A lone tryptophan, in the company of several phenylalanines and arginines, marks the site on holo-[acyl-carrier-protein] synthase from Ideonella that a 68-residue helical minibinder is modelled to cover.

Target sequence: MMSALQIDPQWVAQALPGQRLCAGIDTVALSSLRESLSAFGPRFVQRLFTAQEQAVAAESTDGGVERLAARFAAKEAVIKAFGLSEVGVDWRDIEVWRTPSGAPELRLHGRAWAHAQALGVRSMTLSMSHDGDQACALVVALAEGPIKP

Starting binder: MSKKEERKKFLQIVLKIFETAIENLKEEIPEALNEPDPELREKRIKELVEELNSVEEIRDKVKEMLKQ

Folding the sequences together gives this model.
Amino acid sequence: MMSALQIDPQWVAQALPGQRLCAGIDTVALSSLRESLSAFGPRFVQRLFTAQEQAVAAESTDGGVERLAARFAAKEAVIKAFGLSEVGVDWRDIEVWRTPSGAPELRLHGRAWAHAQALGVRSMTLSMSHDGDQACALVVALAEGPIKP
Amino acid sequence: MSKKEERKKFLQIVLKIFETAIENLKEEIPEALNEPDPELREKRIKELVEELNSVEEIRDKVKEMLKQ
Repeated sequence: MMSALQIDPQWVAQALPGQRLCAGIDTVALSSLRESLSAFGPRFVQRLFTAQEQAVAAESTDGGVERLAARFAAKEAVIKAFGLSEVGVDWRDIEVWRTPSGAPELRLHGRAWAHAQALGVRSMTLSMSHDGDQACALVVALAEGPIKP
Repeated sequence: MSKKEERKKFLQIVLKIFETAIENLKEEIPEALNEPDPELREKRIKELVEELNSVEEIRDKVKEMLKQ
């Protein structure tokens, strides 16, 4: 059973009339990621995760795989929230940054950023959690302007 | 979802990631030919080809694992 995913109430309070919500959620089995880490070696990690994401995982011996799994789930949640599955994004362009306070923050680059801009995305928030063999992530974003014909 | 179904879906996501990376690298190689400095051009192409080979090797391993 996963711990609760929670969105900062202060972020929710920022919503303005007429803005749209985009949301995505995903879960990842730690055991599946662990199998891939073992089978594919460091090139696998380098292709999916930025150097900064790898550094955050390396800070905790016990939490390394849990941290990578949460970030994998976060990247999938972004892909779902913004409809990126057919855009051909580089997964490193969906970055889970750690602020000085230790809180996670999404940063988009490249095609992921360009697509979010075209959707009118103005702000995003991320909640991550893990429990047992499961990591999960929830992404919610506020967007402006209609995506209409 | 069963553990087998979850593993399969995870590996299919990984496969798509690496197939996308292969496509992107194949597009970058012709673009690297536009670098006017021949030393930088040769270094960049060598790096891209080495990266492409590495990514293709992982893609093949993922395909093999999906068959198991």

All structures here are computed, and each effect on binding is a model's judgement of the interface, with nothing measured. Each variant is made from the best design so far, initially the starting binder, and compared with it. Substituted residues always belong to the binder, and their contact partners to the target.

Q: What does E6->L + F18->L do? In the binder's first helix, E6 hydrogen-bonds to the backbone of target A29, and F18 rests against F44, R47 and L48.

A: The modelled interaction gets much weaker, and the binder cannot be placed reliably. Leucine offers neither glutamate's hydrogen bond nor phenylalanine's broad ring, and either loss could be responsible.

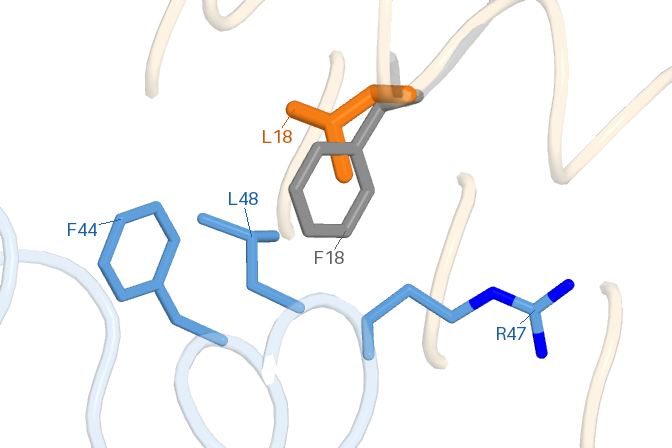
F18->L is overlaid on the earlier pose, with the old side chain gray, the new one orange, and target F44, R47 and L48 blue. Throughout, dashed lines are the polar contacts of just the one model drawn; the description keeps to bonds found in a majority of the models.

Q: How does A21->P + L25->F + E27->M + E51->D fare? A21 lies against target R47, L25 grazes it, and E27 and E51 form salt bridges with R111 and R47 respectively.

A: Predicted affinity decreases sharply. Both salt bridges disappear, P21 and F25 only brush R47, and D51 hardly reaches R43. Proline may also distort the first helix, which would fit the contacts lost by binder K16, F18 and T20.

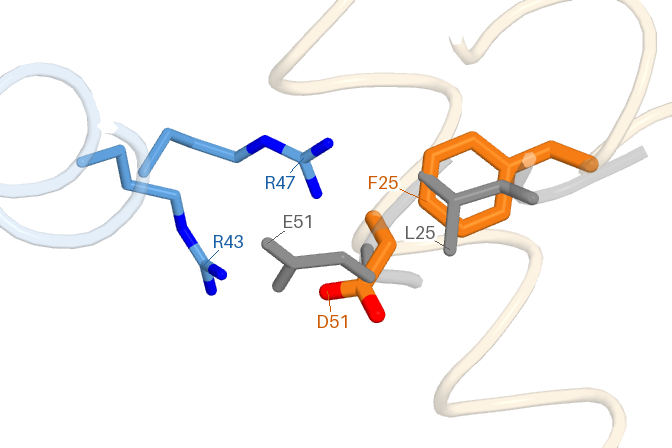
E51->D and L25->F are shown with target R43 and R47.

Q: What about E6->F + F10->L + F18->Y + I58->V? E6 meets target A29, F10 nestles among V28, S32, L33 and F72, and F18 covers F44, R47 and L48. From the second helix, I58 touches F40 and R43.

A: This variant is far inferior by the score and has no dependable docked position. Reshaping several hydrophobic contacts at once probably spoils the fit.

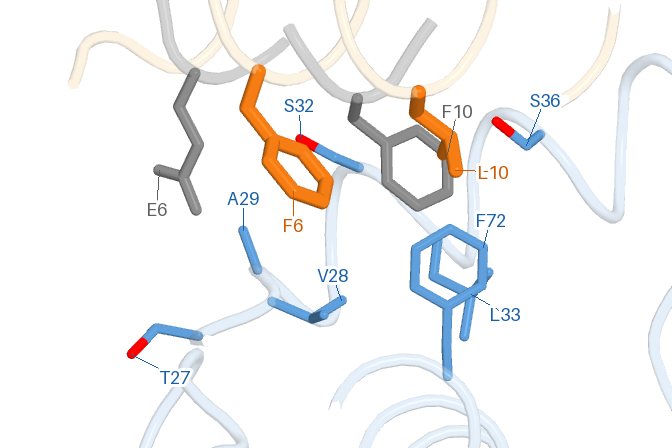
F10->L and E6->F appear beside target V28, A29, S32, L33 and F72.

Q: What follows from E6->A + A21->M + L25->P + I58->V? E6 bonds to target A29, A21 touches R47, L25 skims it, and I58 sits against F40 and R43.

A: The modelled interaction becomes far weaker. A6 loses the A29 bond, M21 still touches R47, P25 has no lasting partner, and V58 keeps only F40. These changes look modest, so proline's disruption of the helix may contribute.

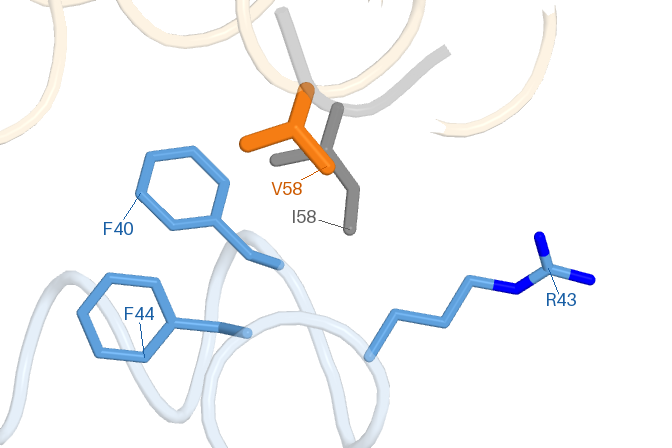
I58->V is drawn with target F40, R43 and F44.

Q: What happens with R7->Q + K61->Q, where R7 forms a salt bridge with target E35 and K61 lies along F40?

A: Predicted affinity decreases. Q7 hydrogen-bonds to E35 and Q61 stays on F40, while binder M65 loses E35 and A39. A neutral amide may be a poorer partner for the target's carboxylate than arginine is.

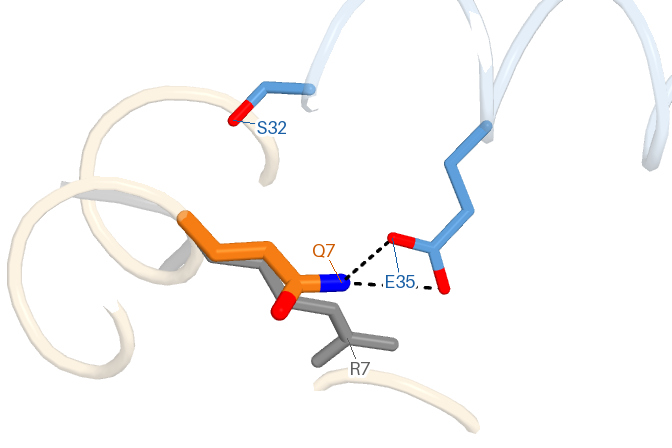
R7->Q is seen next to target S32 and E35.

Q: How does F10->Q + L11->M + I58->D + K61->Y compare? F10 contacts target V28, S32, L33 and F72, L11 grazes S36, I58 meets F40 and R43, and K61 meets F40.

A: By the score, it is greatly inferior. Q10 gives up V28 and L33, while M11 and Y61 keep the old partners. D58 stays by F40 and gains a salt bridge with R47, which probably cannot repay the cost of putting polar groups against hydrophobic surface.

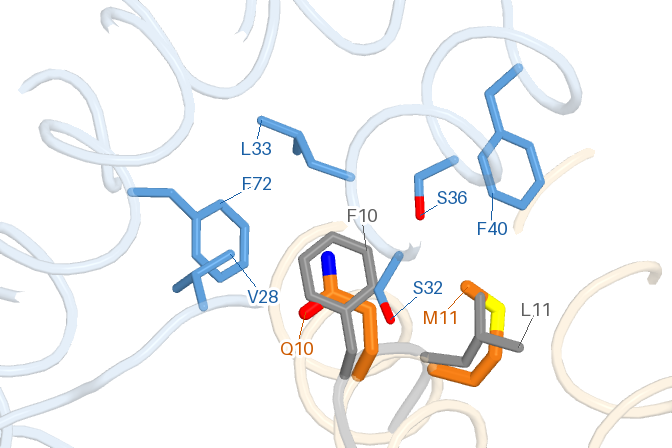
F10->Q and L11->M are shown among target V28, S32, L33, S36, F40 and F72.

Q: What comes of I17->W + E51->R + S54->Y + V55->Y? I17 sits against target L48, F72 and W91, E51 pairs with R47, S54 touches R43, and V55 brushes R47.

A: There is a large decrease in predicted affinity, and no trustworthy pose emerges. Tryptophan may crowd the space beside W91, and R51 would bring positive charge toward the target's R47.

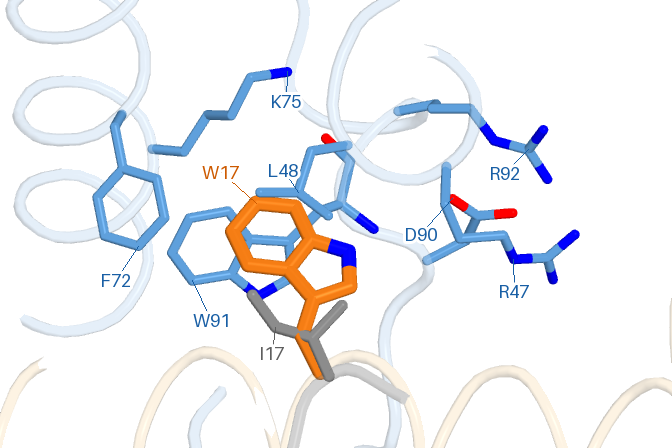
I17->W is superimposed on the earlier pose near target R47, L48, F72 and W91.

Q: And I17->V + A21->W + I58->V + K61->F? I17 contacts target L48, F72 and W91, A21 contacts R47, and I58 and K61 share F40, with I58 also reaching R43.

A: The modelled interaction gets much weaker, leaving the binder's placement uncertain. Shortening both isoleucines may loosen the packing, or tryptophan may fit poorly at 21, but there are no reliable contacts to decide the matter.

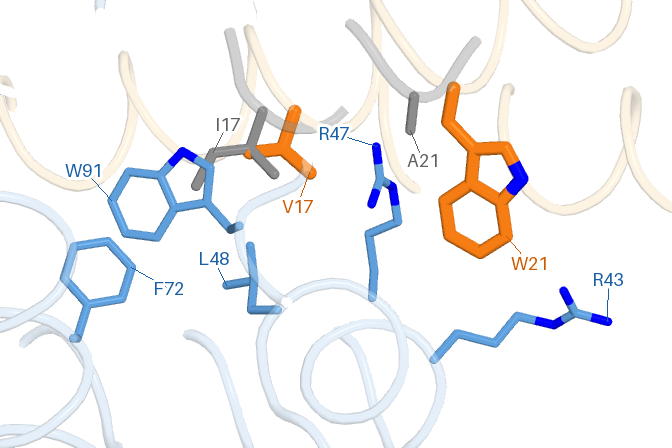
I17->V and A21->W appear with target R43, R47, L48, F72 and W91.

Q: What is the effect of R7->E + V14->K + L25->Y + V62->P? R7 pairs with target E35, V14 lies against F44 and F72, L25 skims R47, and V62 touches F40.

A: Predicted affinity decreases steeply, with no convincing docked arrangement. Plausible causes include repulsion between binder E7 and target E35, a lysine buried among aromatic rings, and proline in the second helix.

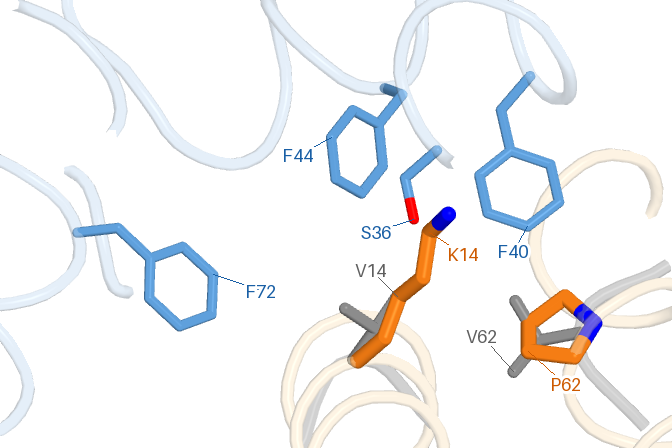
V14->K and V62->P are laid over the earlier pose beside target S36, F40, F44 and F72.

Q: Where does R7->Q + K16->R + F18->Y + E51->K lead? R7, K16 and E51 form salt bridges with target E35, E86 and R47 respectively. K16 also bonds to the S85 backbone, and F18 covers F44, R47 and L48.

A: The result is far inferior by the score. Q7 hydrogen-bonds to E35, R16 switches to E76, Y18 loses L48, and K51 has no stable partner. Lost charge pairs and poorer ring packing may both contribute.

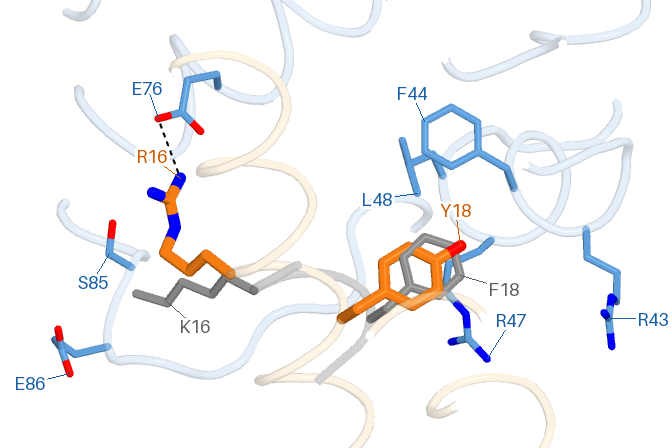
F18->Y and K16->R are drawn with target F44, R47, L48, E76, S85 and E86.

Q: What does F10->T + I17->M + N24->E + E51->Y bring? F10 touches target V28, S32, L33 and F72, I17 touches L48, F72 and W91, N24 grazes G88 and R111, and E51 pairs with R47.

A: The modelled interaction is much weaker, and the pose becomes unreliable. Threonine probably cannot fill the space that F10 leaves, and tyrosine cannot supply E51's charge.

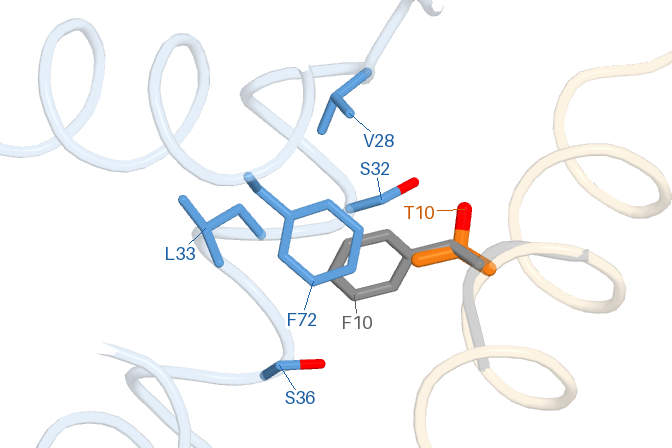
F10->T is overlaid on the earlier pose among target V28, S32, L33, S36 and F72.

Q: How does I13->K + S54->F fare, given that I13 rests against target F72 and W91, and S54 against R43?

A: Predicted affinity increases, and this becomes the best design so far, with both substitutions carried forward. K13 forms a salt bridge with D26, hydrogen-bonds to the T27 backbone and lies along F72 and E76, while F54 stays on R43. Lysine's hydrocarbon stem seems suited to crossing the hydrophobic patch and delivering a charge to the strand beyond, although neither substitution is tested alone. Elsewhere, binder N24 gains hydrogen bonds to G88 and R111, and I17 loses L48.

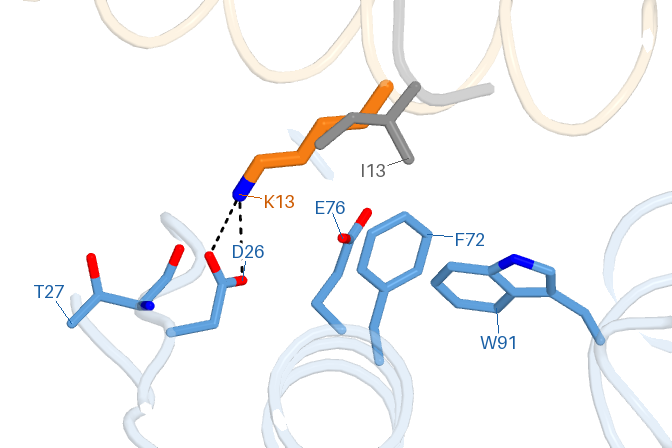
I13->K is shown with target D26, T27, F72, E76 and W91.

Q: What about K13->R + N24->D + V62->S + M65->L? K13 engages target D26, T27, F72 and E76, N24 bonds to G88 and R111, V62 touches F40, and M65 spans E35, A39 and F40.

A: The modelled interaction gets weaker. R13 keeps lysine's partners and adds a salt bridge with E76, and D24 pairs with R111, but binder K16 and E27 lose their salt bridges. S62 only grazes F40, and L65 retains F40 alone. The lost pairs and thinner packing may outweigh the gains.

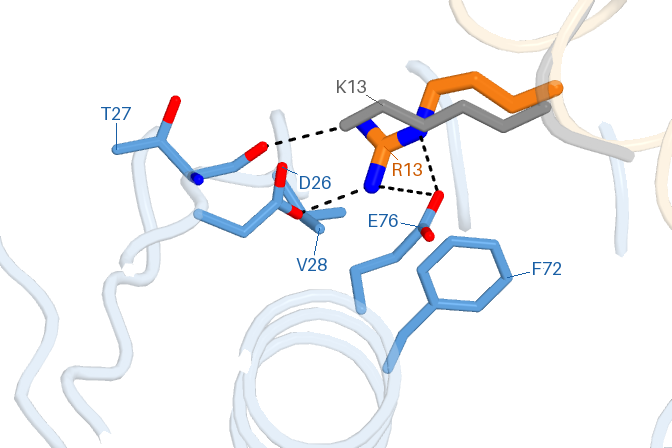
K13->R appears beside target D26, T27, V28, F72 and E76.

Q: What happens with K16->W + E50->Q + E51->R + V55->F? K16 and E51 pair with target E86 and R47 respectively, while E50 brushes R43 and V55 brushes R47.

A: Predicted affinity decreases greatly. W16 settles against S85 and F55 against R47, but both salt bridges are gone, and Q50 and R51 make no lasting contact. Removing negative charge opposite the target's arginines is a likely cost.

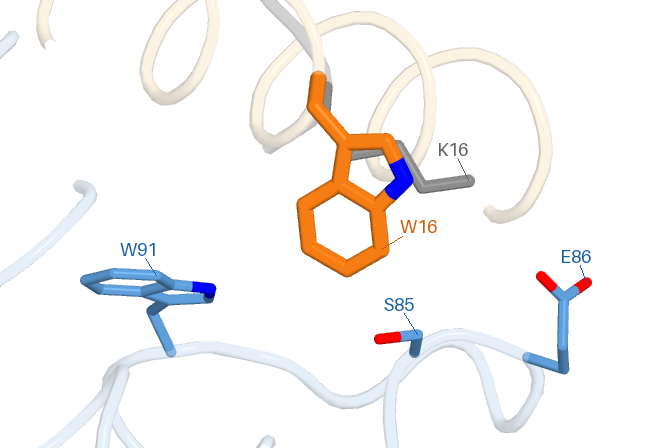
K16->W is seen with target S85, E86 and W91.

Q: How does F10->V + L11->Y + F54->D + K61->R compare? F10 sits among target V28, S32, L33 and F72, L11 skims S36, F54 touches R43, and K61 touches F40.

A: It is much inferior by the score, and the binder shifts position. Y11 reaches S36 and F40, D54 pairs with R43, and R61 bonds to the A39 backbone, but V10 keeps only S32. The additions apparently cannot replace a ring that helps seat the first helix.

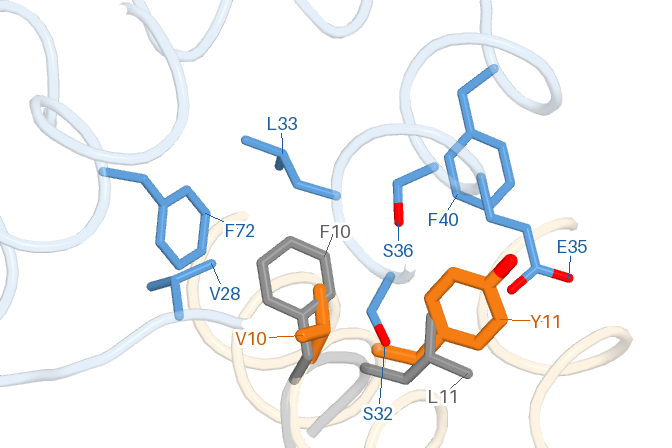
F10->V and L11->Y are drawn among target V28, S32, L33, S36, F40 and F72.

Q: What follows from F18->R + E27->Q + E50->Y + F54->Y? F18 covers target F44, R47 and L48, E27 pairs with R111, and R43 is touched by F54 and, faintly, by E50.

A: The modelled interaction gets far weaker. R18 touches L48 and bonds to the backbone of F44 and Q46, and Y50 lies against R43, while Q27 and Y54 make only glancing contacts. Backbone bonds may be poor compensation for placing a positive charge on hydrophobic surface near R47.

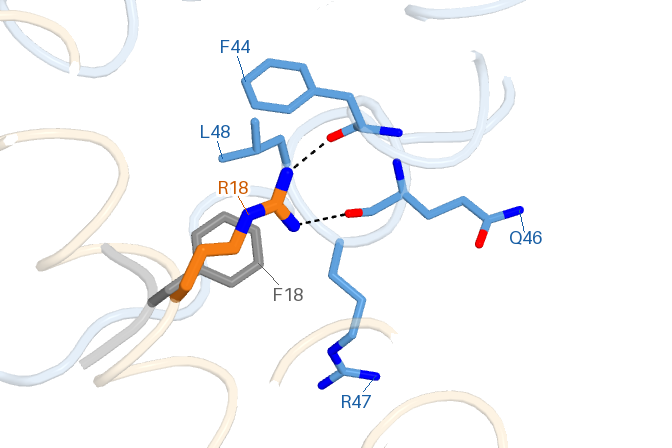
F18->R is shown beside target F44, Q46, R47 and L48.

Q: And K3->R + E6->L + I17->Q + E50->S? K3 forms a salt bridge with target D133, E6 sits near that same acid, I17 touches F72 and W91, and E50 grazes R43.

A: Predicted affinity decreases. R3 has no steady partner, L6 and S50 hardly reach the target, and Q17 lies against L48 and W91. The lost salt bridge and an amide in hydrophobic surroundings may cancel any relief from separating like charges.

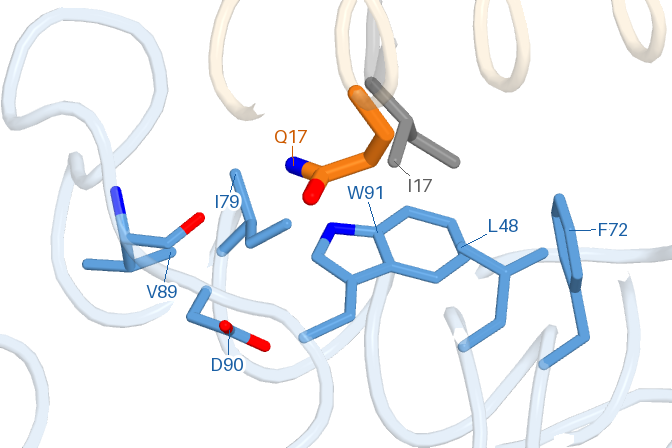
I17->Q appears with target L48, F72, I79, V89 and W91.

Q: What comes of K3->F + I17->F + A21->V + V62->A? K3 pairs with target D133, I17 meets F72 and W91, A21 now only brushes R47, and V62 touches F40.

A: The variant is inferior by the score. F17 keeps W91 but trades F72 for R47 and L48, V21 rests on R47, and F3 and A62 make only faint contacts. Binder F18 loses L48, perhaps crowded by the new ring, and the lost polar links to target D133 and R111 may also matter.

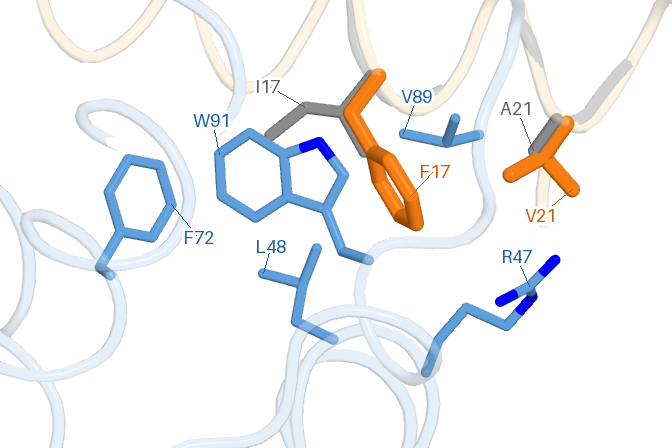
I17->F and A21->V are seen with target R47, L48, F72, V89 and W91.

Q: What does A21->F + E50->D + V55->S + V62->A do? A21 and V55 graze target R47, E50 skims R43, and V62 touches F40.

A: The modelled interaction gets stronger, and all four substitutions are kept. F21 reaches across R47, L48 and W91, and D50 forms a salt bridge with R43. S55 has no lasting partner, and A62 only brushes F40. Elsewhere, binder V14 gains F40 and F54 gains F44, while K13 leaves F72 and E76. The added ring and charge pair are plausible sources of the gain, though neither is isolated.

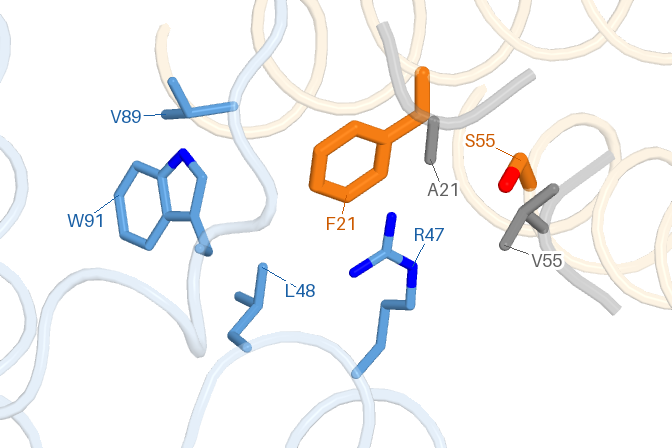
A21->F and V55->S are drawn with target R47, L48, V89 and W91.

The best design overall carries I13->K + A21->F + E50->D + S54->F + V55->S + V62->A. It is superior to the starting binder by the score, and its interface is predicted with confidence.

Final binder: MSKKEERKKFLQKVLKIFETFIENLKEEIPEALNEPDPELREKRIKELVDELNFSEEIRDKAKEMLKQ

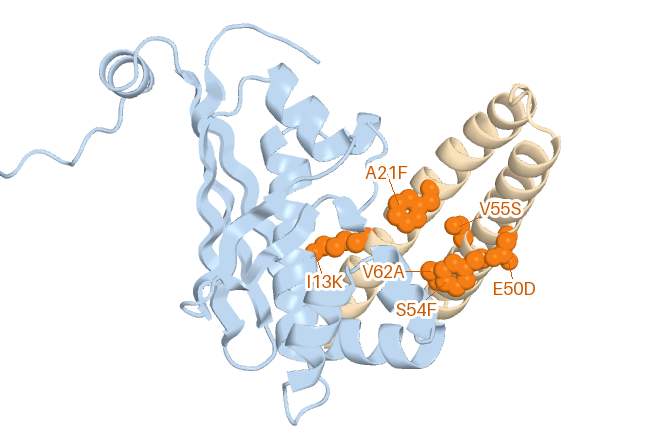
The whole final complex shows the target in pale blue, the binder in pale orange, and side chains that differ from the start as orange spheres.

Because substitutions always come in groups, the preferences of single positions are inferences. The predictions favor a hydrophobic face on the binder's first helix, with F10 against target V28, L33 and F72, and F18 and F21 over R47 and L48, extending to F44 and W91 respectively. Between these rings they favor the branched aliphatic side chains of V14 and I17. On the second helix, F54 meets target R43 and F44, while I58, K61 and M65 surround F40 with hydrocarbon.

Around that core, the predictions favor complementary charges: binder R7 for target E35, K13 for D26 and the adjoining T27 backbone, and the acids D50 and E51 for the R43 and R47 pair. They disfavor variants that put smaller or more polar residues at binder positions 10, 18 or 58, reverse the charge at 7 or 51, or introduce proline into a helix. New contacts at the edge are expected to help most when the hydrophobic core stays intact.